# Varying a minibinder against RNA polymerase subunit sigma-70

The target is bacterial RNA polymerase subunit sigma-70, in a sequence that may cover only one domain: MEAKKFCENVEKYQNDMYVMAYAILRNETDAEDAVSNAILKAYENIGKLRSLRKMRAWLLVITKNEALLIKRKRLFLPGDETVHSYAKPVEAHYDELWDVLGQMKEEYRLVVVLFYYQGLPIKTIAEVLELPEGTVKSRLSRGKEELRKALERGDKR

The starting design is a 72-residue minibinder: MTVDERLRLAREYRRAFREARPGSGEQEENAALFNMTLLNISLLDKDISPEVIAEYEAEADEIREEYERGLA

Folding the sequences together gives this model.
């Protein structure tokens, strides 16, 4: 793939990569670093991509791995981990959902984000997260229930 | 917004998805709007049966697979 075509495709998916990284790291600067690292890794490994149809999932796998590396580094070199109340990559009418998502277990947050915000099929989510499809479905159900409970509490305030 | 209004929006986004050029930004946008409308239905509309929600979620999964095929 030519460098120009690579950049065009990466630009198309950069927001998806950021949302994935933020769902793991919950830190804007770290998420930006994960995306930058993932772009470099993707360019170095573009020969492994056999179909543009798979590029979105492929980029998300690389982003997941880079985010996990940064997360591991944070455990050994603790820095200022100021957590904002919600992620920034979505329209305003969904902002209250991001506050709740930030408080969920990572495993539920990831599948809810990938399915509803990123719009990935169950099969693709299973591939990206290296999980059985049944596990993805059960985590979606659990994540939706947690969101519903939290929104009901928030609405009463 | 009522469940009926949300269901109407979901159907409109699904229609717009299918009318848009495969792999286009318009197609992606309408698929995303369908997904978020369905999430809001499942979270906010207590009167809708779980079976109806499951049918829409299966349809959302098919729409996402169709979009990915259009990227090829």
């Amino acid at each position: 793939m030519e460098a120009k075509k690579f950049c065009e495709n990466v630009e198309k998916y950069q927001n998806d990569m950021y949302v994935m990284a933020y769902a793991i790291l919950r830190n804007e600067t770290d998420a930006e670093d994960a995306v930058s690292n993932a772009i470099l890794k993707a360019y170095e490994n573009i020969g492994k991509l056999r179909s543009l149809r798979k590029m979105r999932a492929w980029l998300l796998v690389i982003t997941k791995n880079e985010a996990l590396l940064i997360k591991r580094k944070r455990l050994f070199l603790p820095g200022d981990e100021t957590v904002h109340s919600y992620a920034k990559p979505v329209e305003a009418h969904y902002d209250e959902l991001w506050d709740v998502l930030g408080q969920m277990k990572e495993e539920y947050r990831l599948v809810v984000v990938l399915f509803y915000y990123q719009g990935l099929p169950i099969k693709t989510i299973a591939e990206v997260l290296e999980l059985p499809e049944g596990t993805v479905k059960s985590r979606l159900s659990r994540g939706k229930e947690e969101l519903r409970k939290a929104l009901e509490r928030g609405d009463k305030r | 917004m009522t469940v009926d209004e949300r269901l109407r929006l979901a159907r409109e986004y699904r229609r717009a998805f299918r009318e848009a050029r495969p792999g286009s930004g318009e197609q992606e946008e309408n698929a995303a709007l369908f997904n978020m409308t369905l999430l809001n239905i499942s979270l906010l509309d207590k009167d809708i049966s779980p079976e109806v929600i499951a049918e829409y979620e299966a349809e959302a999964d098919e729409i996402r697979e169709e979009y990915e095929r259009g990227l090829a």

Every structure and binding effect described here is predicted by computation, and none has been measured.

1. Changing glutamate 57 to tyrosine, in the binder's third helix, is predicted to impair binding. The glutamate hydrogen-bonds to the target's Tyr116 and forms a salt bridge with its Lys144, whereas the variant cannot be placed on the target with confidence. A bulky, neutral ring may fit poorly where the carboxylate sits. The starting design remains the running best.

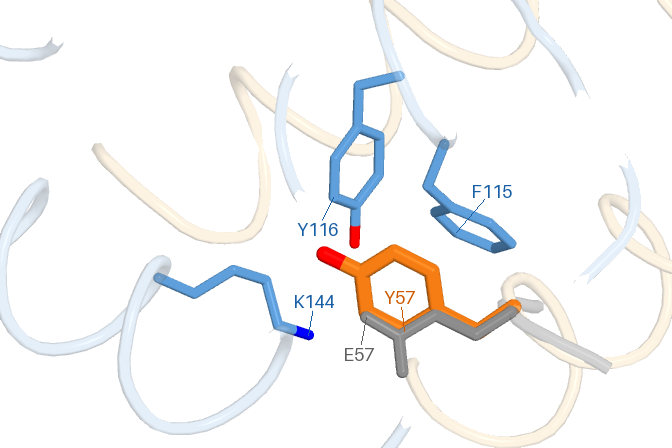
Glutamate 57 to tyrosine, laid onto the earlier pose, with the old side chain gray, the new one orange and the target's Phe115, Tyr116 and Lys144 blue. The close-ups each come from a single predicted structure, whose polar contacts are dashed; the text counts only contacts that most of the models share.

2. Leucine 39 to tryptophan, in the binder's second helix, scores below the running best. Leucine rests against the target's Tyr116 and Lys144, and with tryptophan no reliable binding arrangement emerges. The large indole ring probably needs more room than this site offers, and leucine stays.

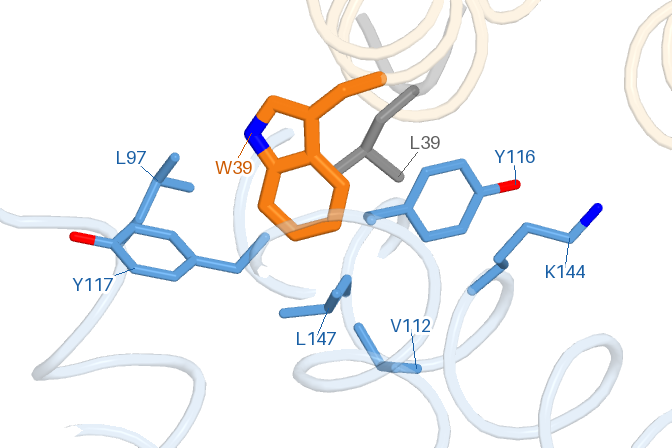
Leucine 39 to tryptophan, among target residues including Tyr116, Lys144 and Leu147.

3. With methionine 36 to valine, also in the second helix, predicted binding is weaker. Methionine lies against the target's Tyr94, Tyr116 and Tyr117, while the variant's position on the target is uncertain. A long, flexible side chain can mold itself to aromatic rings that a short, branched one may not reach. Methionine is retained.

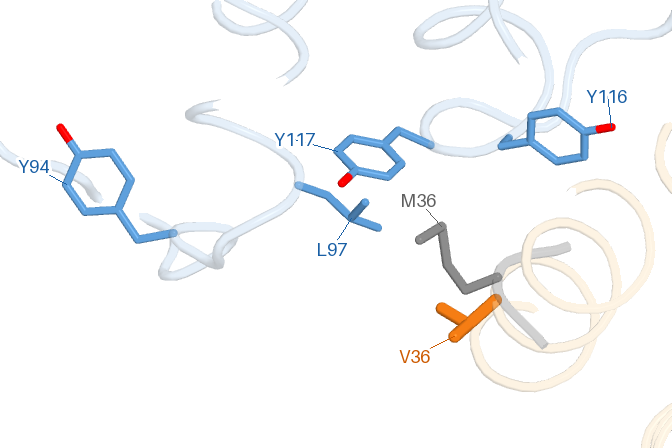
Methionine 36 to valine, with the target's Tyr94, Leu97, Tyr116 and Tyr117.

4. Glutamate 68 to valine, late in the third helix, scores above the starting design and becomes the running best. Valine keeps the packing against the target's Pro121 but gives up the hydrogen bond to its Thr124. Elsewhere, binder Ala32 meets target Tyr117, and binder Thr37 and Asn40 engage target Tyr94. Binder Glu57 loses its hydrogen bond and salt bridge, and binder Asp61 its hydrogen bond to the backbone of target Ile122. The gain may reflect this shift toward the second helix more than the valine's own contact.

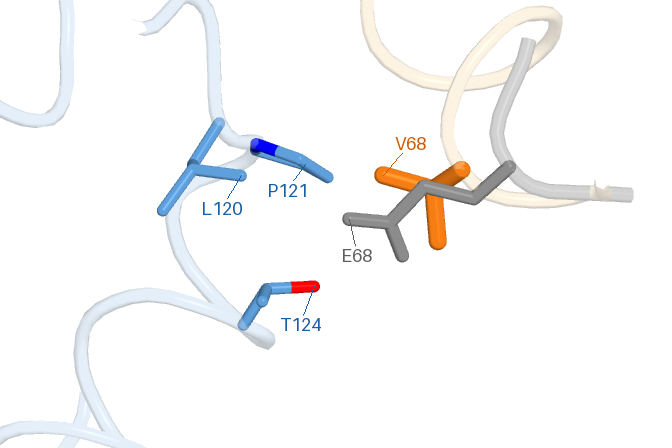
Glutamate 68 to valine, beside the target's Leu120, Pro121 and Thr124.

5. The substitution of lysine 46 to proline, in the loop after the second helix, is predicted to impair binding severely. Lysine forms a salt bridge with the target's Glu152, and the variant has no dependable placement. Beyond removing the charge, proline restricts the backbone, so a distorted loop is a plausible cause. The variant is dropped.

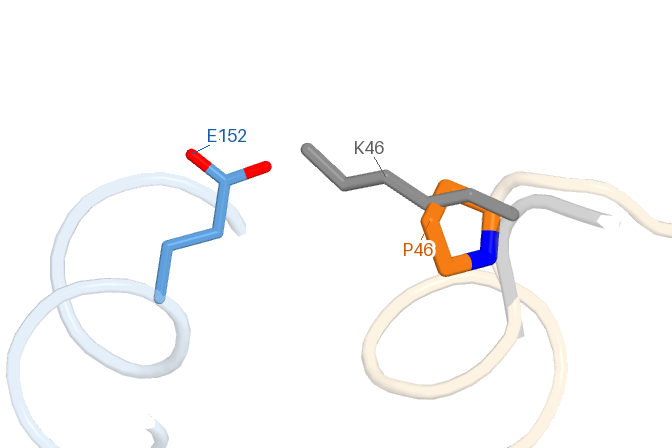
Lysine 46 to proline, laid onto the earlier pose near the target's Glu152.

6. With serine 42 to aspartate, in the second helix, predicted binding is stronger. Serine only grazes the target's Lys144 and Arg148, but aspartate forms salt bridges with them. These basic residues lie one helical turn apart, and a negative charge facing that positive patch likely explains the gain. Asp42 joins Val68 in the running best.

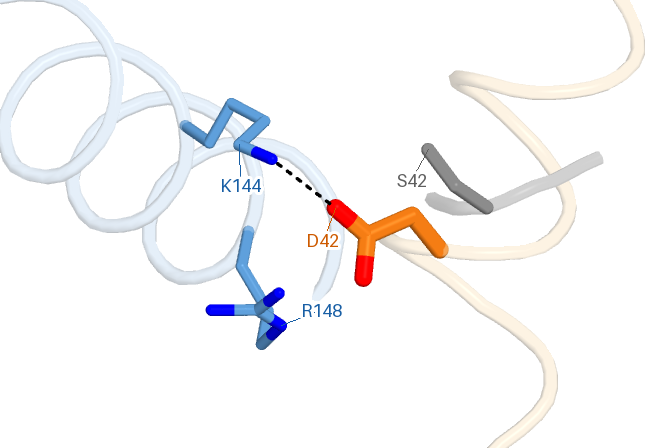
Serine 42 to aspartate, with the target's Lys144 and Arg148.

7. Valine 68 to glutamate, which restores the starting residue, is predicted to improve binding. Glutamate still touches the target's Pro121, recovers the hydrogen bond to its Thr124 and adds a salt bridge with its Arg56. Binder Glu28 and the backbone of binder Leu71 gain hydrogen bonds to target Asn15 and Lys12, respectively, while some second-helix packing disappears. Since valine is favored before Asp42 arrives and glutamate afterward, the preference here seems to depend on the rest of the binder. The new running best differs from the start only by Asp42.

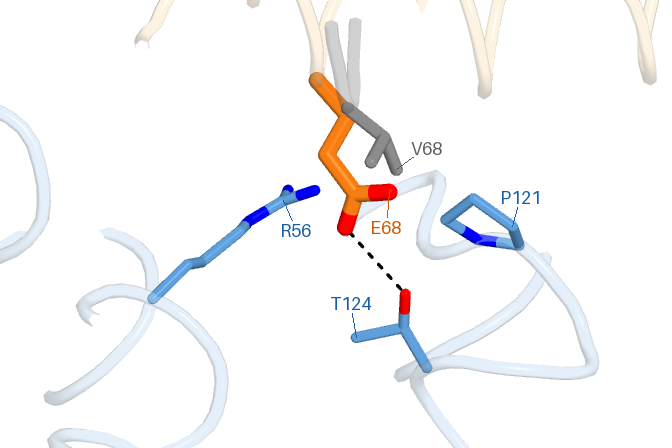
Valine 68 to glutamate, with the target's Arg56, Pro121 and Thr124.

8. Asparagine 35 to alanine, in the second helix, scores far below the running best. Asparagine lies against the target's Tyr116 and hydrogen-bonds to its backbone, whereas alanine hardly reaches it. The binder's Glu57 and Asp61 regain their polar contacts, but its newly acquired links to target Lys12, Asn15 and Arg56 vanish. The amide appears to provide an anchor that a methyl group cannot, so Asn35 stays.

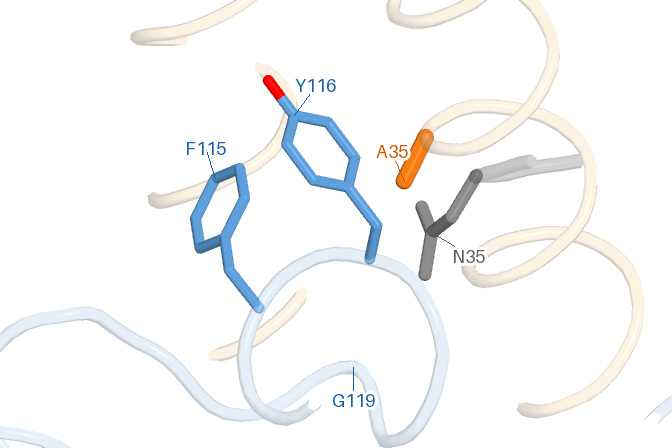
Asparagine 35 to alanine, near the target's Phe115, Tyr116 and Gly119.

9. Changing alanine 32 to tryptophan, a turn earlier on the same helix, gives a variant that is greatly inferior by the score. Alanine just brushes the target's Tyr116 and Tyr117. Tryptophan packs against Tyr117, and binder Glu57 regains its salt bridge with target Lys144. These added contacts do not explain the loss, and the substitution is discarded.

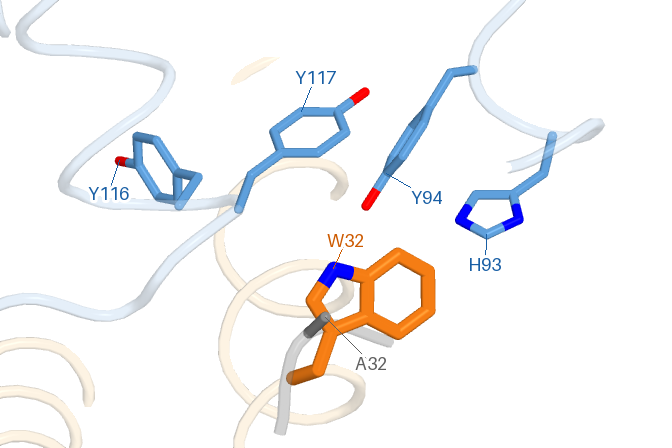
Alanine 32 to tryptophan, with the target's His93, Tyr94, Tyr116 and Tyr117.

10. Glutamate 65 to lysine reverses a charge on the third helix, and predicted binding is weaker. Glutamate leans on the target's Pro121, while lysine finds no lasting partner. New packing of binder Met36 on target Leu97, and of binder Leu71 on target Lys12, does not make up the difference. Either the lost contact or the positive charge could be responsible, and Glu65 is kept.

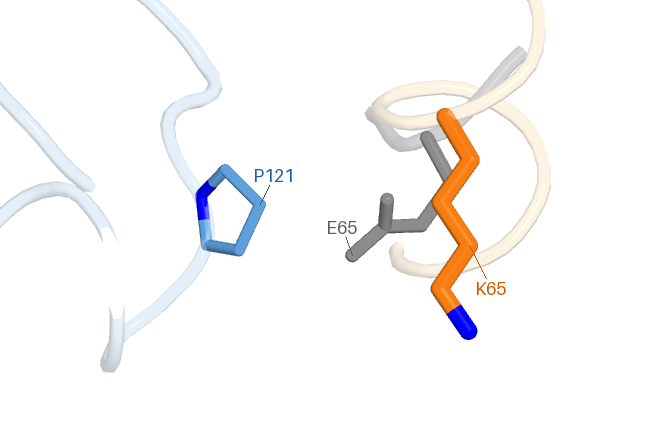
Glutamate 65 to lysine, beside the target's Pro121.

11. Arginine 64 to histidine, in the third helix, is superior by the score. Both side chains fit against the target's Phe115, Gly119, Leu120 and Pro121, where a helix gives way to a loop, but the hydrogen bond moves from the backbone of Phe115 to that of Leu120. The binder's Leu38, Asp42 and Leu43 also gain packing on target Tyr116, Lys144 and Leu97, respectively, as contacts with target Asn15 and Arg56 fade. The compact ring may let the center of the interface settle more snugly. The running best now carries Asp42 and His64.

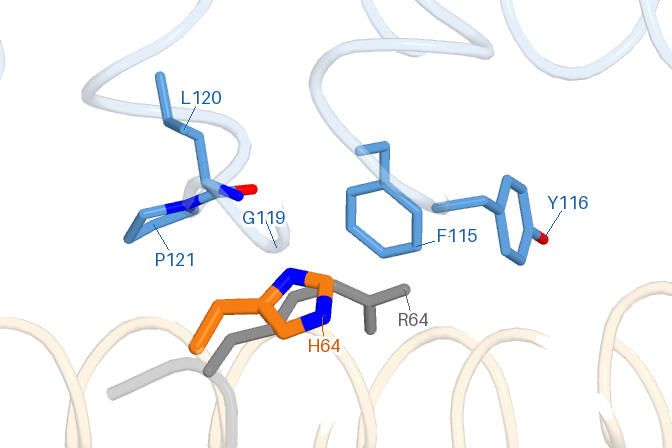
Arginine 64 to histidine, with the target's Phe115, Tyr116, Gly119, Leu120 and Pro121.

12. With arginine 69 to alanine, near the end of the third helix, predicted binding is about the same. Neither residue has a persistent contact with the target, which probably explains the tolerance. Binder Met36 slips off target Tyr116 at no evident cost. The running best keeps its arginine.

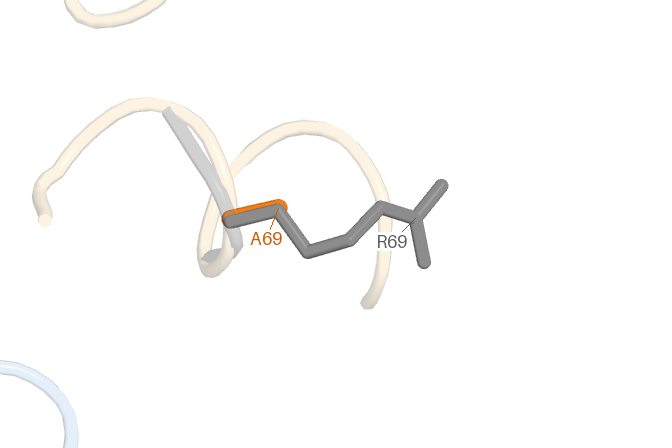
Arginine 69 to alanine, with no target residue close enough to be drawn.

13. Leucine 39 to alanine is predicted to impair binding greatly. The substitution removes most of the side chain that meets the target's Tyr116 and Lys144, and the prediction no longer settles on a trustworthy complex. Together with the tryptophan result, this suggests a site that needs filling but has limited space. Leu39 remains.

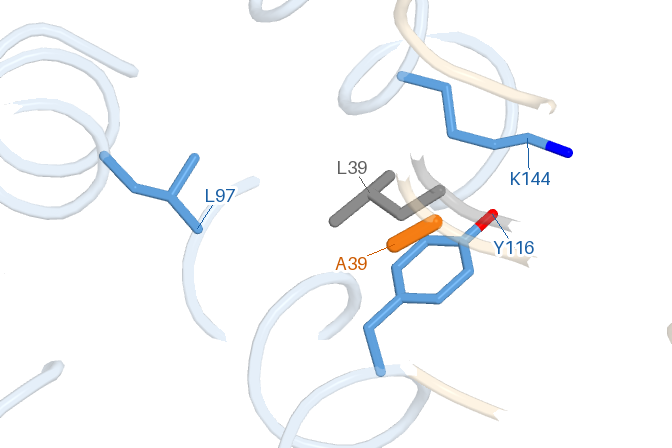
Leucine 39 to alanine, with the target's Leu97, Tyr116 and Lys144.

14. Leucine 44 to tyrosine, in the second helix, scores about level with the running best. Leucine skims the target's Leu151, and tyrosine makes fuller contact with it. Salt bridges also appear between binder Lys46 and target Glu152, and between binder Glu68 and target Arg56. These additions may be too peripheral to matter, and the substitution is not carried forward.

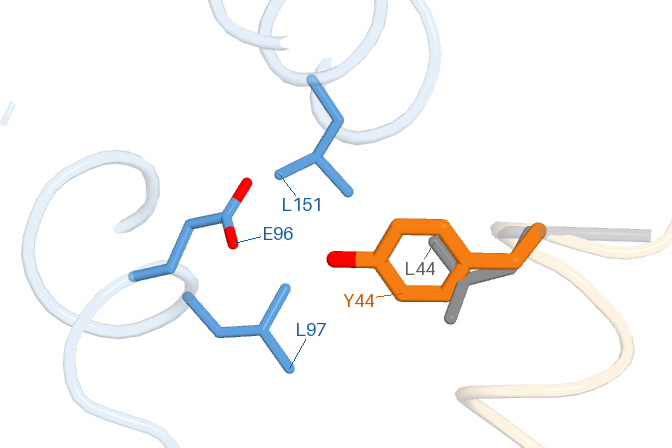
Leucine 44 to tyrosine, near the target's Glu96, Leu97 and Leu151.

15. With glutamate 68 to phenylalanine, predicted binding is much weaker. Glutamate touches the target's Pro121 and Thr124 and hydrogen-bonds to the latter. The ring spreads further, onto target Arg56 and Leu120, but cannot make that bond, and binder Met36 and Leu43 lose their packing on target Tyr116 and Leu97. Valine also lacks the hydrogen bond yet is favored in an earlier design, so the ring's bulk may be the greater problem, nudging the second helix out of place. Glu68 stays.

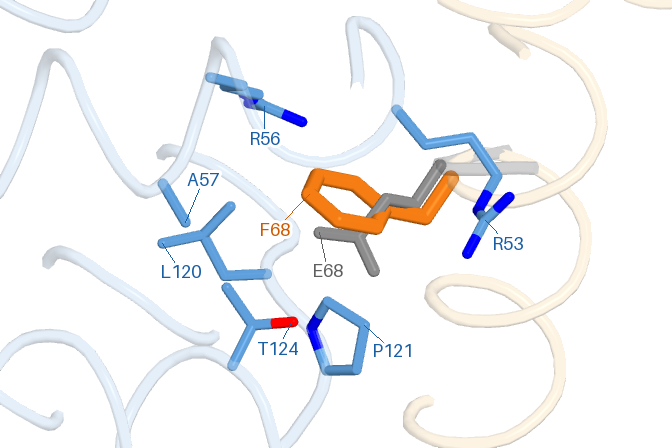
Glutamate 68 to phenylalanine, among target residues including Arg56, Leu120, Pro121 and Thr124.

16. Lysine 46 to arginine leaves predicted binding essentially unchanged. In the running best, this loop lysine makes only a glancing contact with the target's Glu152. Arginine lies against it and forms a salt bridge, while binder Glu68 and Leu71 pick up contacts with target Arg56. The bridge to Glu152 thus seems to be worth little, which supports a backbone explanation for the proline result. Lysine is retained.

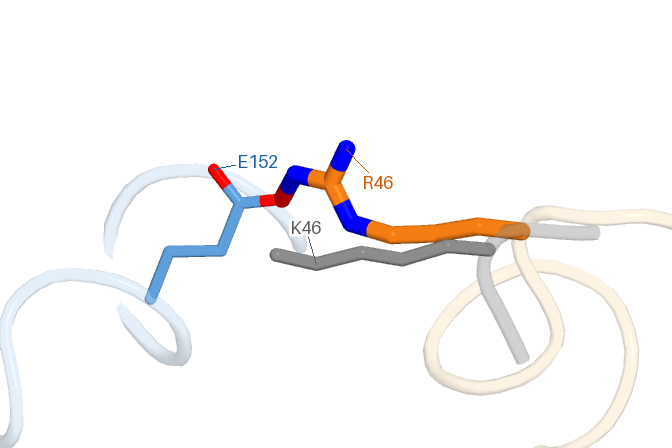
Lysine 46 to arginine, beside the target's Glu152.

17. Leucine 39 to valine scores far below the running best. The binder is modelled in a different pose, with valine against the target's Lys48, Leu49 and Trp58 instead of its Tyr116 and Lys144. Valine is hydrophobic, but it is shorter than leucine, branches closer to the backbone and is less at home in a helix. The original site apparently depends on leucine's reach and shape, and the variant is set aside.

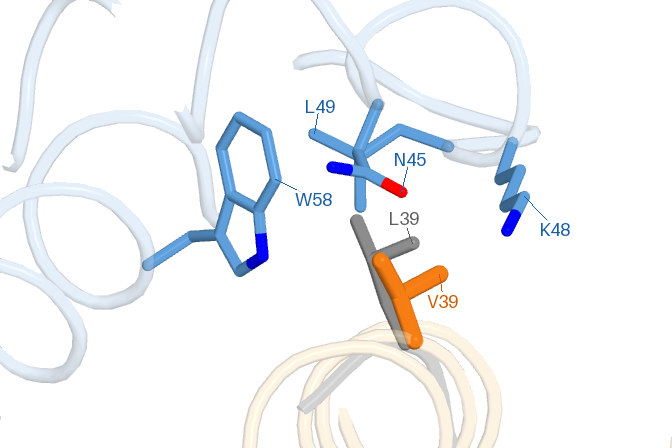
Leucine 39 to valine, with the old binder laid onto the new pose near the target's Asn45, Lys48, Leu49 and Trp58.

18. Changing aspartate 61 to tryptophan, in the third helix, is predicted to impair binding sharply. Aspartate sits against the target's Phe115 and Ile122 and hydrogen-bonds to the Ile122 backbone. With tryptophan, no convincing complex is predicted. The indole cannot accept a hydrogen bond as a carboxylate does and is probably too large for the spot, so Asp61 is kept.

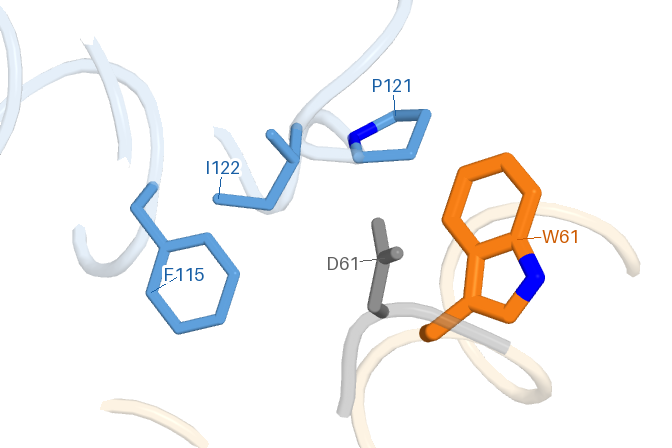
Aspartate 61 to tryptophan, with the target's Phe115, Pro121 and Ile122.

19. Alanine 60 to arginine, at the neighboring position, is far inferior by the score. Alanine's methyl group rests on the target's Phe115, and the variant's placement is left in doubt. The third helix likely passes too close to the target here to accommodate a long, charged side chain. The running best is unchanged.

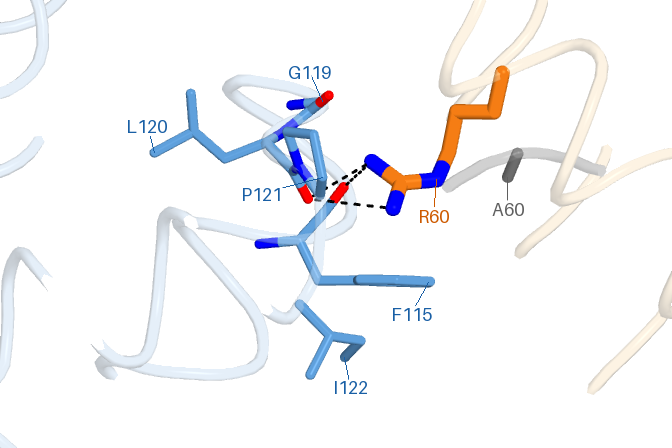
Alanine 60 to arginine, with the target's Phe115, Gly119, Leu120, Pro121 and Ile122.

The best design overall is variant 11, which combines serine 42 to aspartate with arginine 64 to histidine. It scores far above the starting design, and its interface is predicted with confidence.

Its sequence is: MTVDERLRLAREYRRAFREARPGSGEQEENAALFNMTLLNIDLLDKDISPEVIAEYEAEADEIHEEYERGLA

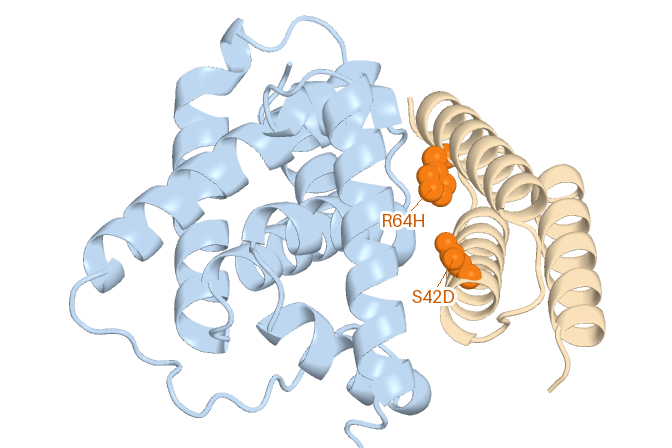
The whole final complex, with the target pale blue, the binder pale orange and the side chains that differ from the start, Asp42 and His64, as orange spheres.

Against this target, the predictions favor a binder whose second helix combines fitted hydrophobic side chains with well-placed polar ones. Flexible Met36 lies against the target's Tyr94, Tyr116 and Tyr117, and binder Leu39, preferred over both larger and smaller replacements, meets target Tyr116 and Lys144. The binder's Asn35 supplies an amide for the backbone of target Tyr116, and its Asp42 a negative charge for target Lys144 and Arg148. Binder Leu38 and Leu43 add further packing, though no variant tests them.

On the binder's third helix, the predictions favor glutamate at 57, a small alanine at 60, aspartate at 61 and histidine at 64, all gathered around the target's Phe115, with the last two hydrogen-bonding to nearby target backbone. Glutamates at binder positions 65 and 68 suit the area around target Pro121, although the preference at 68 depends on context. The changes to avoid are large aromatics at binder positions 32, 39, 57, 61 and 68, shorter side chains at 35, 36 and 39, long basic residues at 60 and 65, and proline at 46. Extra contacts from positions 44 and 46 bring no clear predicted gain, so shape and charge matching at the center appear to matter more than added contact at the edges.